Mutating an antibody Fv against a DUF2493 protein

The site on this DUF2493 domain-containing protein from Actinomycetes posed a mixed chemical problem. Greasy helical side chains sat beside charged residues and glycine-containing loops, so an antibody had to cover nonpolar surface without stranding polar groups. All structures and binding effects here were a prediction model's estimates, and none was measured.

Target: MRILITGSRTWTDTATVRDALTAVWHPKNVLLVGCAAGADTLAEACWTHWGGDVEQWPADWTGSCGRSCPPGHRRVRRGRSICPRAGQIRNLAMVSAGPDLCLAFIRDRSRGATHCAGWAELAGIPTRVWRV

Starting Fv: VH: QVQLLESGAELARPGASVKLSCKASGYTFTKHWMQWVRQRPGQGLEWIGAIKPSNGNTRYSQKFKGKATLTADTSSSTASMQLSSLASEDSAVYYCARLDSDKFYWGQGTSVTVSS VL: DIQMTQSPSSLSASLGGKVTITCKANQDIDESLAWYQHKPGKGPRLLIYYADILVSGISSRFSGSGSGRDYSFSISNLEPEDAATYYCLQLAEDPQTFGGGTKLEIK

Here is the predicted structure of the unmutated complex.
Amino acid sequence: MRILITGSRTWTDTATVRDALTAVWHPKNVLLVGCAAGADTLAEACWTHWGGDVEQWPADWTGSCGRSCPPGHRRVRRGRSICPRAGQIRNLAMVSAGPDLCLAFIRDRSRGATHCAGWAELAGIPTRVWRV
Amino acid sequence: QVQLLESGAELARPGASVKLSCKASGYTFTKHWMQWVRQRPGQGLEWIGAIKPSNGNTRYSQKFKGKATLTADTSSSTASMQLSSLASEDSAVYYCARLDSDKFYWGQGTSVTVSS
Amino acid sequence: DIQMTQSPSSLSASLGGKVTITCKANQDIDESLAWYQHKPGKGPRLLIYYADILVSGISSRFSGSGSGRDYSFSISNLEPEDAATYYCLQLAEDPQTFGGGTKLEIK
């Protein structure tokens, strides 16, 4: 079973993440994580501590923009040109990879995690959401 | 190109069951979730549930648990929905759909009419 | 459940014109909203997701905007093929819920 993890970059409740992962633990299950701060990092750390396998899906912040990006939308961060939609694009790719389950950890209705959970539901993926 | 072809119109009596089918072509049937939506006359769209054909996993809206049963046959690339205990409020057009990459594909719809 | 109030329920417009359709949620949905086109005898067609992201291959005459609870969808330079019913869909909270629809006629 391939399990999509999404969540807020500000998520800090490790126990909630651990309890959710415990309920779906199996050595053959694989986590798909976006490598962001917060929920992604906590989930990856917990799963790999148990010896579980992880697929990493980092956003390509400095890569070329696709056709979904409007002209002139790129921003400069720490001296690099970035695409501010790179996280959304990565989330769409993870959902399109066809995971069996989505676990979403959403703090303060953060945009990225809410969008990813909603897109997973649009794709028909069972989605469990924790909100704070 | 993905195409979803749904089965033909159904006319049924209250209390009966019908089985609707949705045949996929153009892409790998087993990889992606297949979803079902209905539209009752004069109403908006309602989401029913979804199935992942490779493993048979299903997800249902709470409203349709016990009403709809989703199955898939990977050898024929066909997803099916059985509607049981039909009532007049189940008269609707039923659509199958799937998301593949960033494109959403829909069947043409199957009309179900339940009349006493 | 999140309720989506879509307005107007119907409207009529001239070729080459512009129309705007709105959806209001009963709570903040954080831009987790999609727009669908539905024509009789065909399945719905996804146009926009995440409030303002146009699906690949959909004309730039379609656009979406909004935040929080209030969202808009517009069609510019109307063509005869735009005659359809349009729906918003919230994706923020299970169960996903559609707006009531807007029937657009081209005159």
């Amino acid at each position: 079973m391939r399990i999509l993890i999404t969540g807020s970059r500000t998520w800090t409740d490790t126990a909630t993440v651990r309890d959710a992962l415990t309920a779906v633990w199996h050595p053959k299950n694989v986590l798909l994580v976006g490598c962001a701060a917060g929920a992604d990092t906590l989930a990856e750390a917990c799963w790999t501590h148990w010896g579980g396998d992880v697929e990493q899906w980092p956003a390509d912040w400095t890569g070329s923009c696709g056709r979904s990006c409007p002209p002139g939308h790129r921003r400069v961060r720490r001296g690099r040109s970035i695409c501010p939609r790179a996280g959304q694009i990565r989330n769409l790719a993870m959902v399109s990879a066809g995971p069996d389950l989505c676990l979403a950890f959403i703090r303060d209705r953060s945009r990225g995690a809410t969008h990813c959970a909603g897109w997973a539901e649009l794709a028909g993926i069972p989605t469990r959401v924790w909100r704070v | 190109q993905v195409q979803l072809l749904e089965s033909g119109a159904e006319l049924a009596r209250p209390g009966a069951s019908v089985k609707l089918s949705c045949k996929a072509s153009g892409y790998t049937f087993t990889k992606h979730w297949m979803q079902w939506v209905r539209q009752r006359p004069g109403q908006g769209l309602e989401w029913i549930g979804a199935i992942k054909p490779s493993n048979g996993n299903t997800r249902y809206s709470q409203k349709f648990k016990g009403k709809a049963t989703l199955t898939a046959d990977t050898s024929s690339s066909t997803a099916s929905m059985q509607l049981s205990s039909l009532a007049s409020e189940d008269s609707a057009v039923y659509y199958c759909a799937r998301l593949d990459s960033d494109k959403f594909y829909w069947g043409q719809g199957t009309s179900v009419t339940v009349s006493s | 459940d999140i309720q989506m109030t879509q307005s107007p329920s119907s409207l009529s417009a001239s070729l080459g014109g512009k129309v705007t359709i709105t959806c209001k949620a009963n709570q903040d949905i954080d831009e987790s909203l999609a727009w669908y086109q539905h024509k009789p005898g065909k399945g719905p067609r996804l146009l926009i997701y995440y409030a303002d992201i146009l699906v690949s291959g959909i004309s730039s005459r379609f656009s979406g905007s909004g935040s929080g609870r209030d969202y808009s969808f517009s069609i510019s330079n109307l063509e005869p093929e735009d005659a359809a019913t349009y729906y918003c869909l919230q994706l923020a909270e299970d169960p996903q819920t559609f707006g009531g629809g807007t029937k657009l006629e081209i005159k």

Numbering is sequential along each chain. Binder residues are marked VH or VL, and all others belong to the target.

Mutant 1 was VH W33G+Q35R. VH W33 in CDR-H1 had covered D100 and G124 to P126 and hydrogen-bonded to the P99 backbone, while VH Q35 bonded to the L122 and G124 backbones. The pair was predicted to be strongly affinity-reducing, and the starting Fv remained the working design. No reliable pose emerged. Losing the ring or crowding in an arginine could each have been responsible.

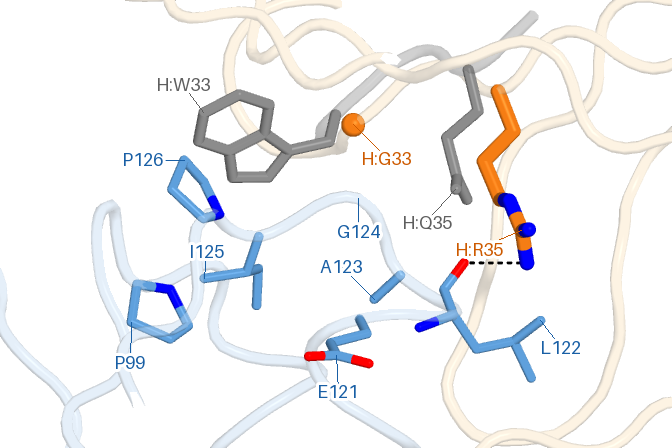
VH W33G+Q35R near target P99 and E121 to P126, with old side chains gray, new ones orange and target residues blue. Throughout, dashed lines are the polar contacts of just the one model drawn; the description keeps to bonds found in a majority of the models.

Mutant 2 was VL D30G+Q96Y. VL D30 in CDR-L1 had rested against R111, and VL Q96 in CDR-L3 against E121. Predicted affinity increased, and this became the working design. The tyrosine packed against G118 and E121 and hydrogen-bonded to E121, while the glycine only grazed R111. The ring's added contact plausibly helped, though the mutations were not separated.

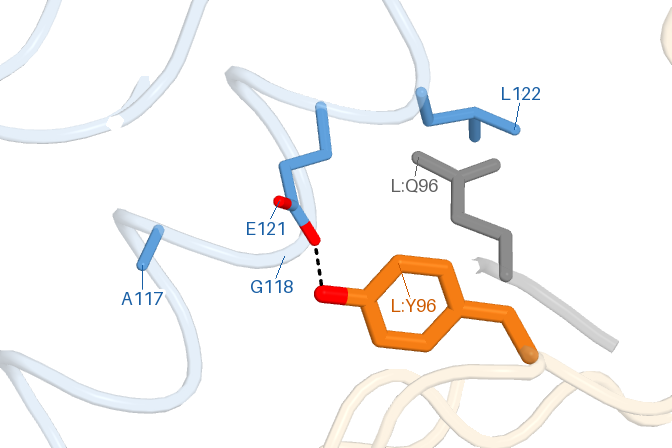
VL Q96Y with target A117, G118, E121 and L122.

Mutant 3 was VH K52N + VL L89N. VH K52 in CDR-H2 had formed a salt bridge with D100 and a hydrogen bond to the G98 backbone, and VL L89 had brushed L122. The modelled interface became much weaker, so the pair was dropped. The complex had no dependable pose. Asparagine lacks lysine's reach and charge, and is also a poor substitute for leucine beside a greasy patch.

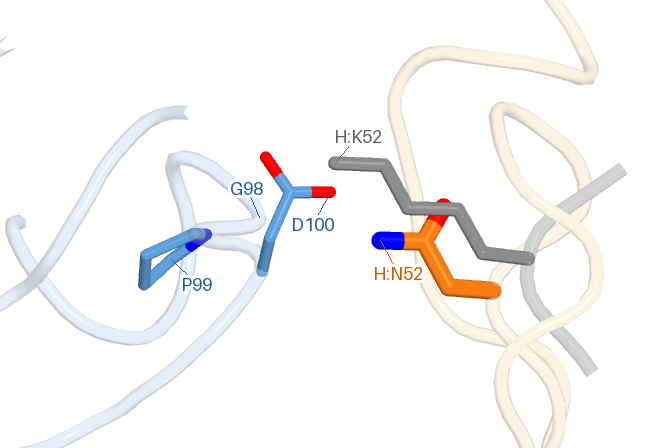
VH K52N laid onto the earlier design's pose, with target G98, P99 and D100.

Mutant 4 was VH D102I + VL Y96F. VH D102 in CDR-H3 had scarcely reached L92, while VL Y96 had contacted G118 and hydrogen-bonded to E121. This was computed to be a strongly affinity-reducing change and was discarded. The isoleucine merely grazed S96. Phenylalanine packed against G118, E121 and L122 but could not make the hydrogen bond, which may have mattered in this pose.

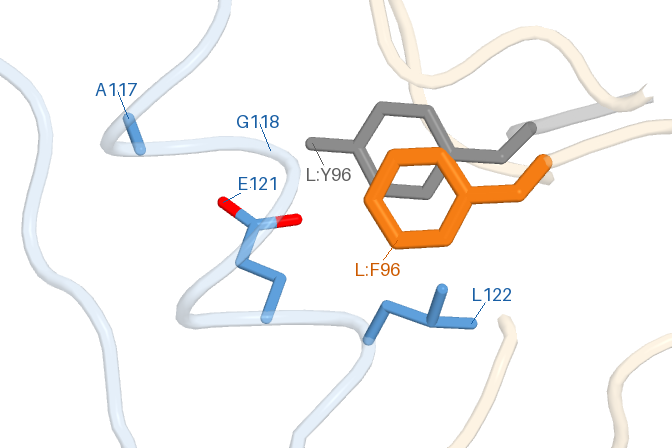
VL Y96F with target A117, G118, E121 and L122.

Mutant 5 was VH W33Y+L99V. VH W33 still lay across G124 to P126 and bonded to the P99 backbone, and VH L99 in CDR-H3 touched A123. Predicted affinity rose, and both mutations were carried forward. The pose shifted. Tyrosine kept the G124 to P126 contact without the P99 bond, and valine reached W119, L122 and A123. VH D102 also met W119, and the VL G30 backbone bonded to R131. The smaller side chains may have let the Fv settle better against the helix.

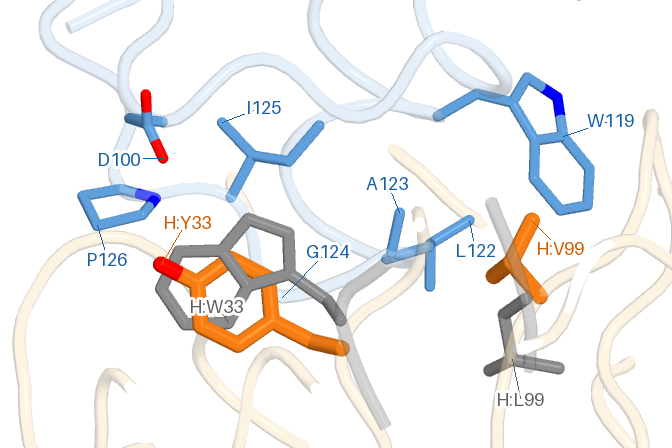
VH W33Y+L99V with target D100, W119 and L122 to P126.

Mutant 6 was VH S101I + VL Y50V. VH S101 had lightly touched L92, S96 and W119, and VL Y50 in CDR-L2 had leaned on R109 and T114. The interface was predicted to become far weaker, and neither mutation was kept. Isoleucine gained packing with L92 and a backbone bond to W119, but neighboring VH D102 lost both residues. Valine retained only T114. The new bulk may have displaced existing contacts while the lost ring left R109 less covered.

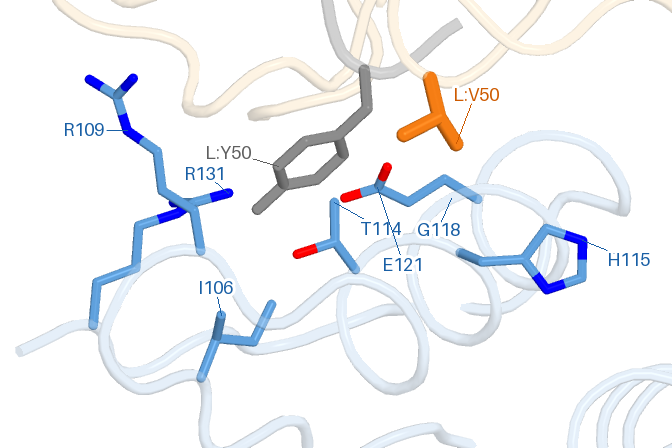
VL Y50V with target I106, R109, T114, H115, G118, E121 and R131.

Mutant 7 was VL E31D+Y96K. VL E31 had been salt-bridged to R109, and VL Y96 now touched G124 and bonded to the E121 backbone. The variant was strongly affinity-reducing in the model and was set aside. The pose moved, with aspartate pairing with R111 and lysine with E121, while VH N55 and VH R59 lost hydrogen bonds to D100 and the G124 backbone. The new salt bridges apparently did not pay for that rearrangement.

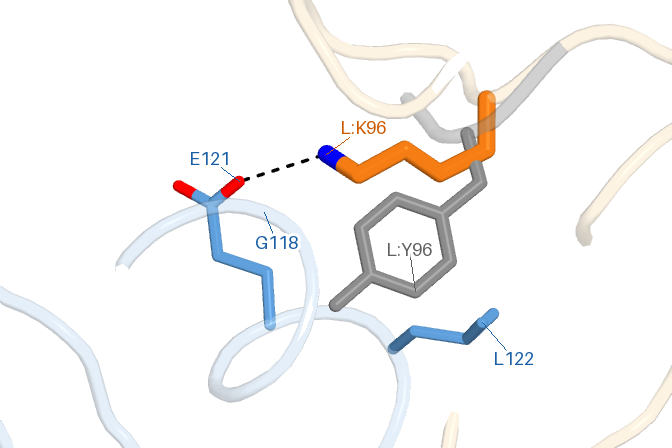
VL Y96K with target G118, E121 and L122, the old binder laid onto the new pose.

Mutant 8 was VH K52R + VL S32H. VH K52 had held D100 and the G98 backbone, and VL S32 in CDR-L1 had hydrogen-bonded to E121. Computed affinity fell sharply, leaving the working design unchanged. Arginine kept both interactions but came close to the like-charged R2. Histidine bonded to E121 and R131 and touched V129. Repulsion or crowding may have outweighed the extra contacts.

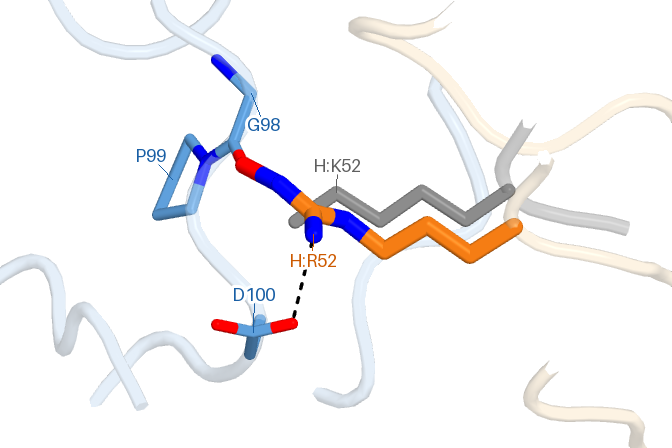
VH K52R with target G98, P99 and D100.

Mutant 9 was VH D102E + VL Y96R. VH D102 had packed against L92 and W119, and VL Y96 had contacted G124 and the E121 backbone. The predicted interface became neither clearly stronger nor weaker, so the pair was not adopted. Arginine reproduced the tyrosine's contacts. Glutamate kept its packing and added a salt bridge to R85 and a hydrogen bond to H115, perhaps worth little once the cost of shedding water was paid.

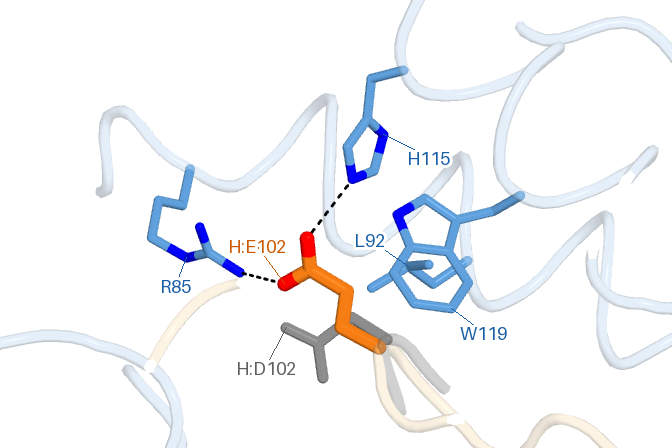
VH D102E with target R85, L92, H115 and W119.

Mutant 10 was VH Y33G + VL L91A. VH Y33 had covered G124 to P126, and VL L91 in CDR-L3 had pressed against E121 and L122. This was a strongly affinity-reducing change by prediction, and it was dropped. As with the earlier glycine at VH 33, no trustworthy pose was found. Both mutations removed nonpolar surface, probably leaving too little to seat the Fv.

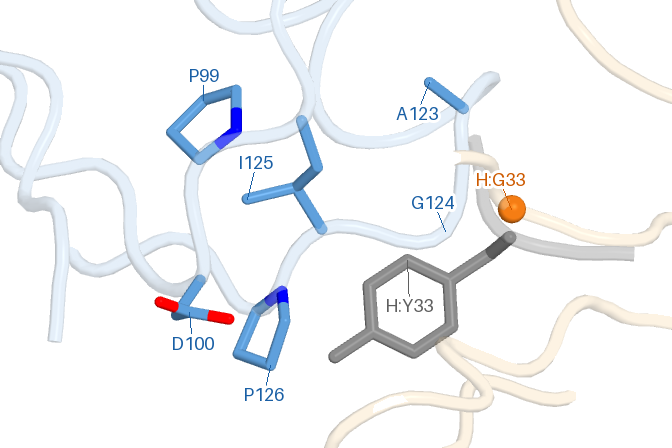
VH Y33G with target P99, D100 and A123 to P126.

Mutant 11 was VL S32K+A34L. VL S32 had hydrogen-bonded to E121, and VL A34 had just reached L122. Modelled affinity decreased steeply, and the working design stood. Lysine formed a salt bridge with E121 and leucine packed against L122. However, W119 lost its contact with VH D102 and its hydrogen bond with VL Y49, and R109 lost packing from VL Y50. The larger side chains may have pried neighboring contacts apart.

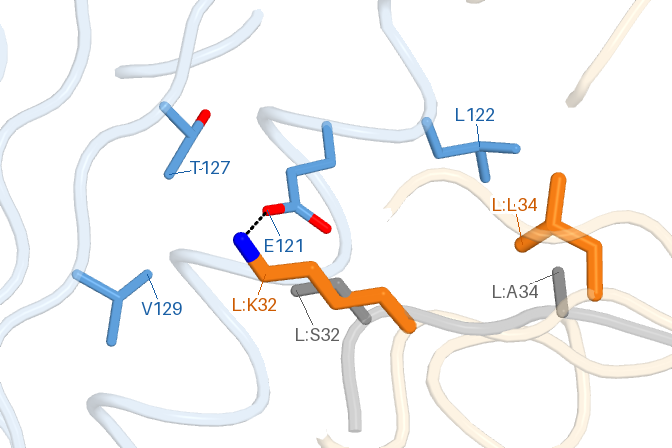
VL S32K+A34L with target E121, L122, T127 and V129.

Mutant 12 was VH H32L+F104V. VH H32 in CDR-H1 had packed against S96 and bonded to its backbone, and VH F104 in CDR-H3 had touched L122. The interface was predicted to become stronger, making this the working design. Leucine stayed on S96 without the hydrogen bond, and valine contacted W119, which VL L46 no longer touched. Repacking around W119 may have helped, but the contacts did not clearly explain the gain.

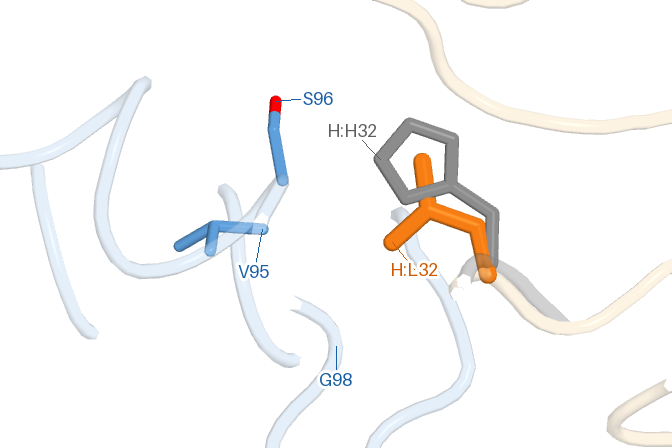
VH H32L with target V95, S96 and G98.

Mutant 13 was VL L91V+Y96G. VL L91 had packed against E121 and L122, and VL Y96 had contacted G124 and the E121 backbone. The variant was computed to be strongly affinity-reducing and was not kept. Valine reached only E121, and glycine made no stable contact. Shrinking both probably left this part of the helix poorly covered.

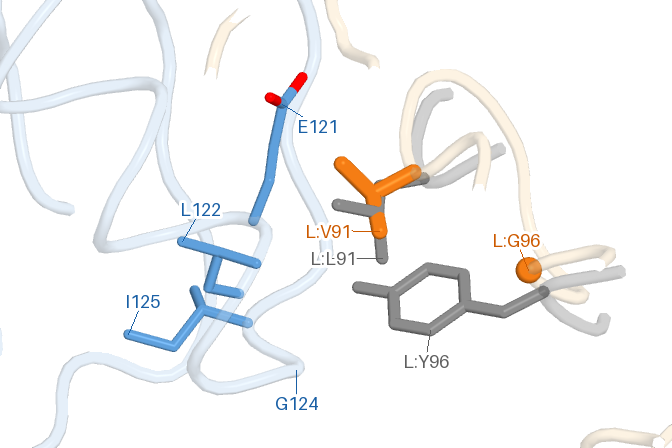
VL L91V+Y96G with target E121, L122, G124 and I125.

Mutant 14 was VH S101D + VL Y96K. VH S101 had skimmed L92, S96 and W119, while VL Y96 still met G124 and the E121 backbone. Predicted affinity was roughly maintained, and the working design stayed. Aspartate touched the same residues just as lightly, lysine held no lasting contact, and VH K52 gained a bond to the P99 backbone. The tyrosine therefore seemed replaceable here, hinting that VL E31D contributed to mutant 7's decline, although the backgrounds differed.

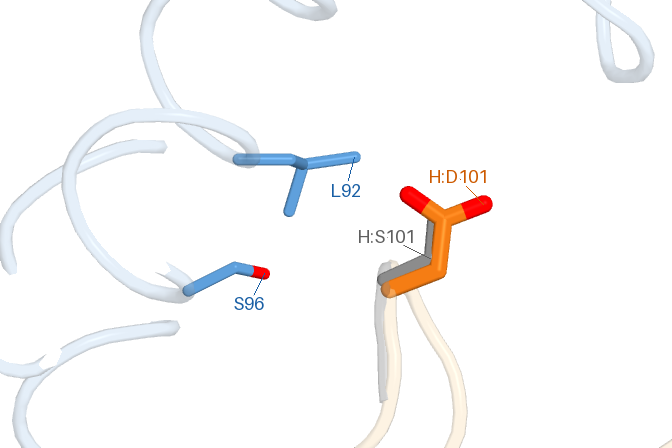
VH S101D with target L92 and S96.

The best design overall was mutant 12, carrying VH H32L+W33Y+L99V+F104V and VL D30G+Q96Y. It was predicted to bind far better than the start, with a confidently modelled interface.

Final Fv: VH: QVQLLESGAELARPGASVKLSCKASGYTFTKLYMQWVRQRPGQGLEWIGAIKPSNGNTRYSQKFKGKATLTADTSSSTASMQLSSLASEDSAVYYCARVDSDKVYWGQGTSVTVSS VL: DIQMTQSPSSLSASLGGKVTITCKANQDIGESLAWYQHKPGKGPRLLIYYADILVSGISSRFSGSGSGRDYSFSISNLEPEDAATYYCLQLAEDPYTFGGGTKLEIK

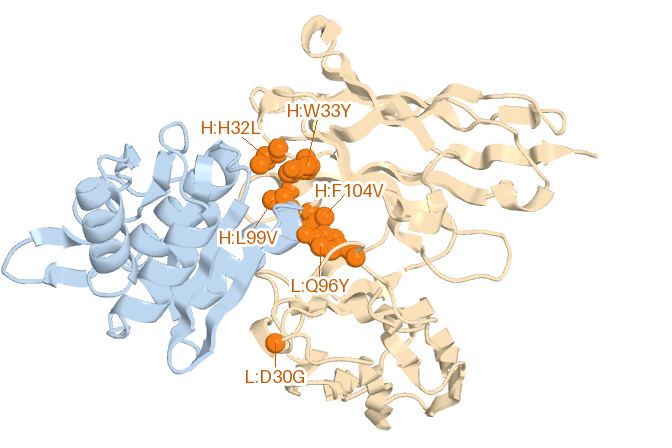
The whole final complex, with the target pale blue, the binder pale orange and side chains that differ from the start as orange spheres.

Since every mutation came in a pair, preferences at single positions remain inferences. The predictions favored compact nonpolar packing on W119, L122 and A123 from valines at VH 99 and VH 104, alongside VL Y49 and a full-length leucine at VL 91. They also favored an aromatic ring at VH 33 over G124 and I125, and leucine at VH 32 against S96.

Around that core, the favored polar partners were lysine at VH 52 for D100 and the G98 backbone, glutamine at VH 35 for the L122 backbone, VL E31 and VL Y50 for R109, and a small serine at VL 32 for E121. Tyrosine suited VL 96, though arginine and, in one pairing, lysine were tolerated. The predictions argued against glycine at VH 33, shortening VL 91, replacing VH K52 and enlarging VL 32, and new salt bridges never brought a net predicted gain.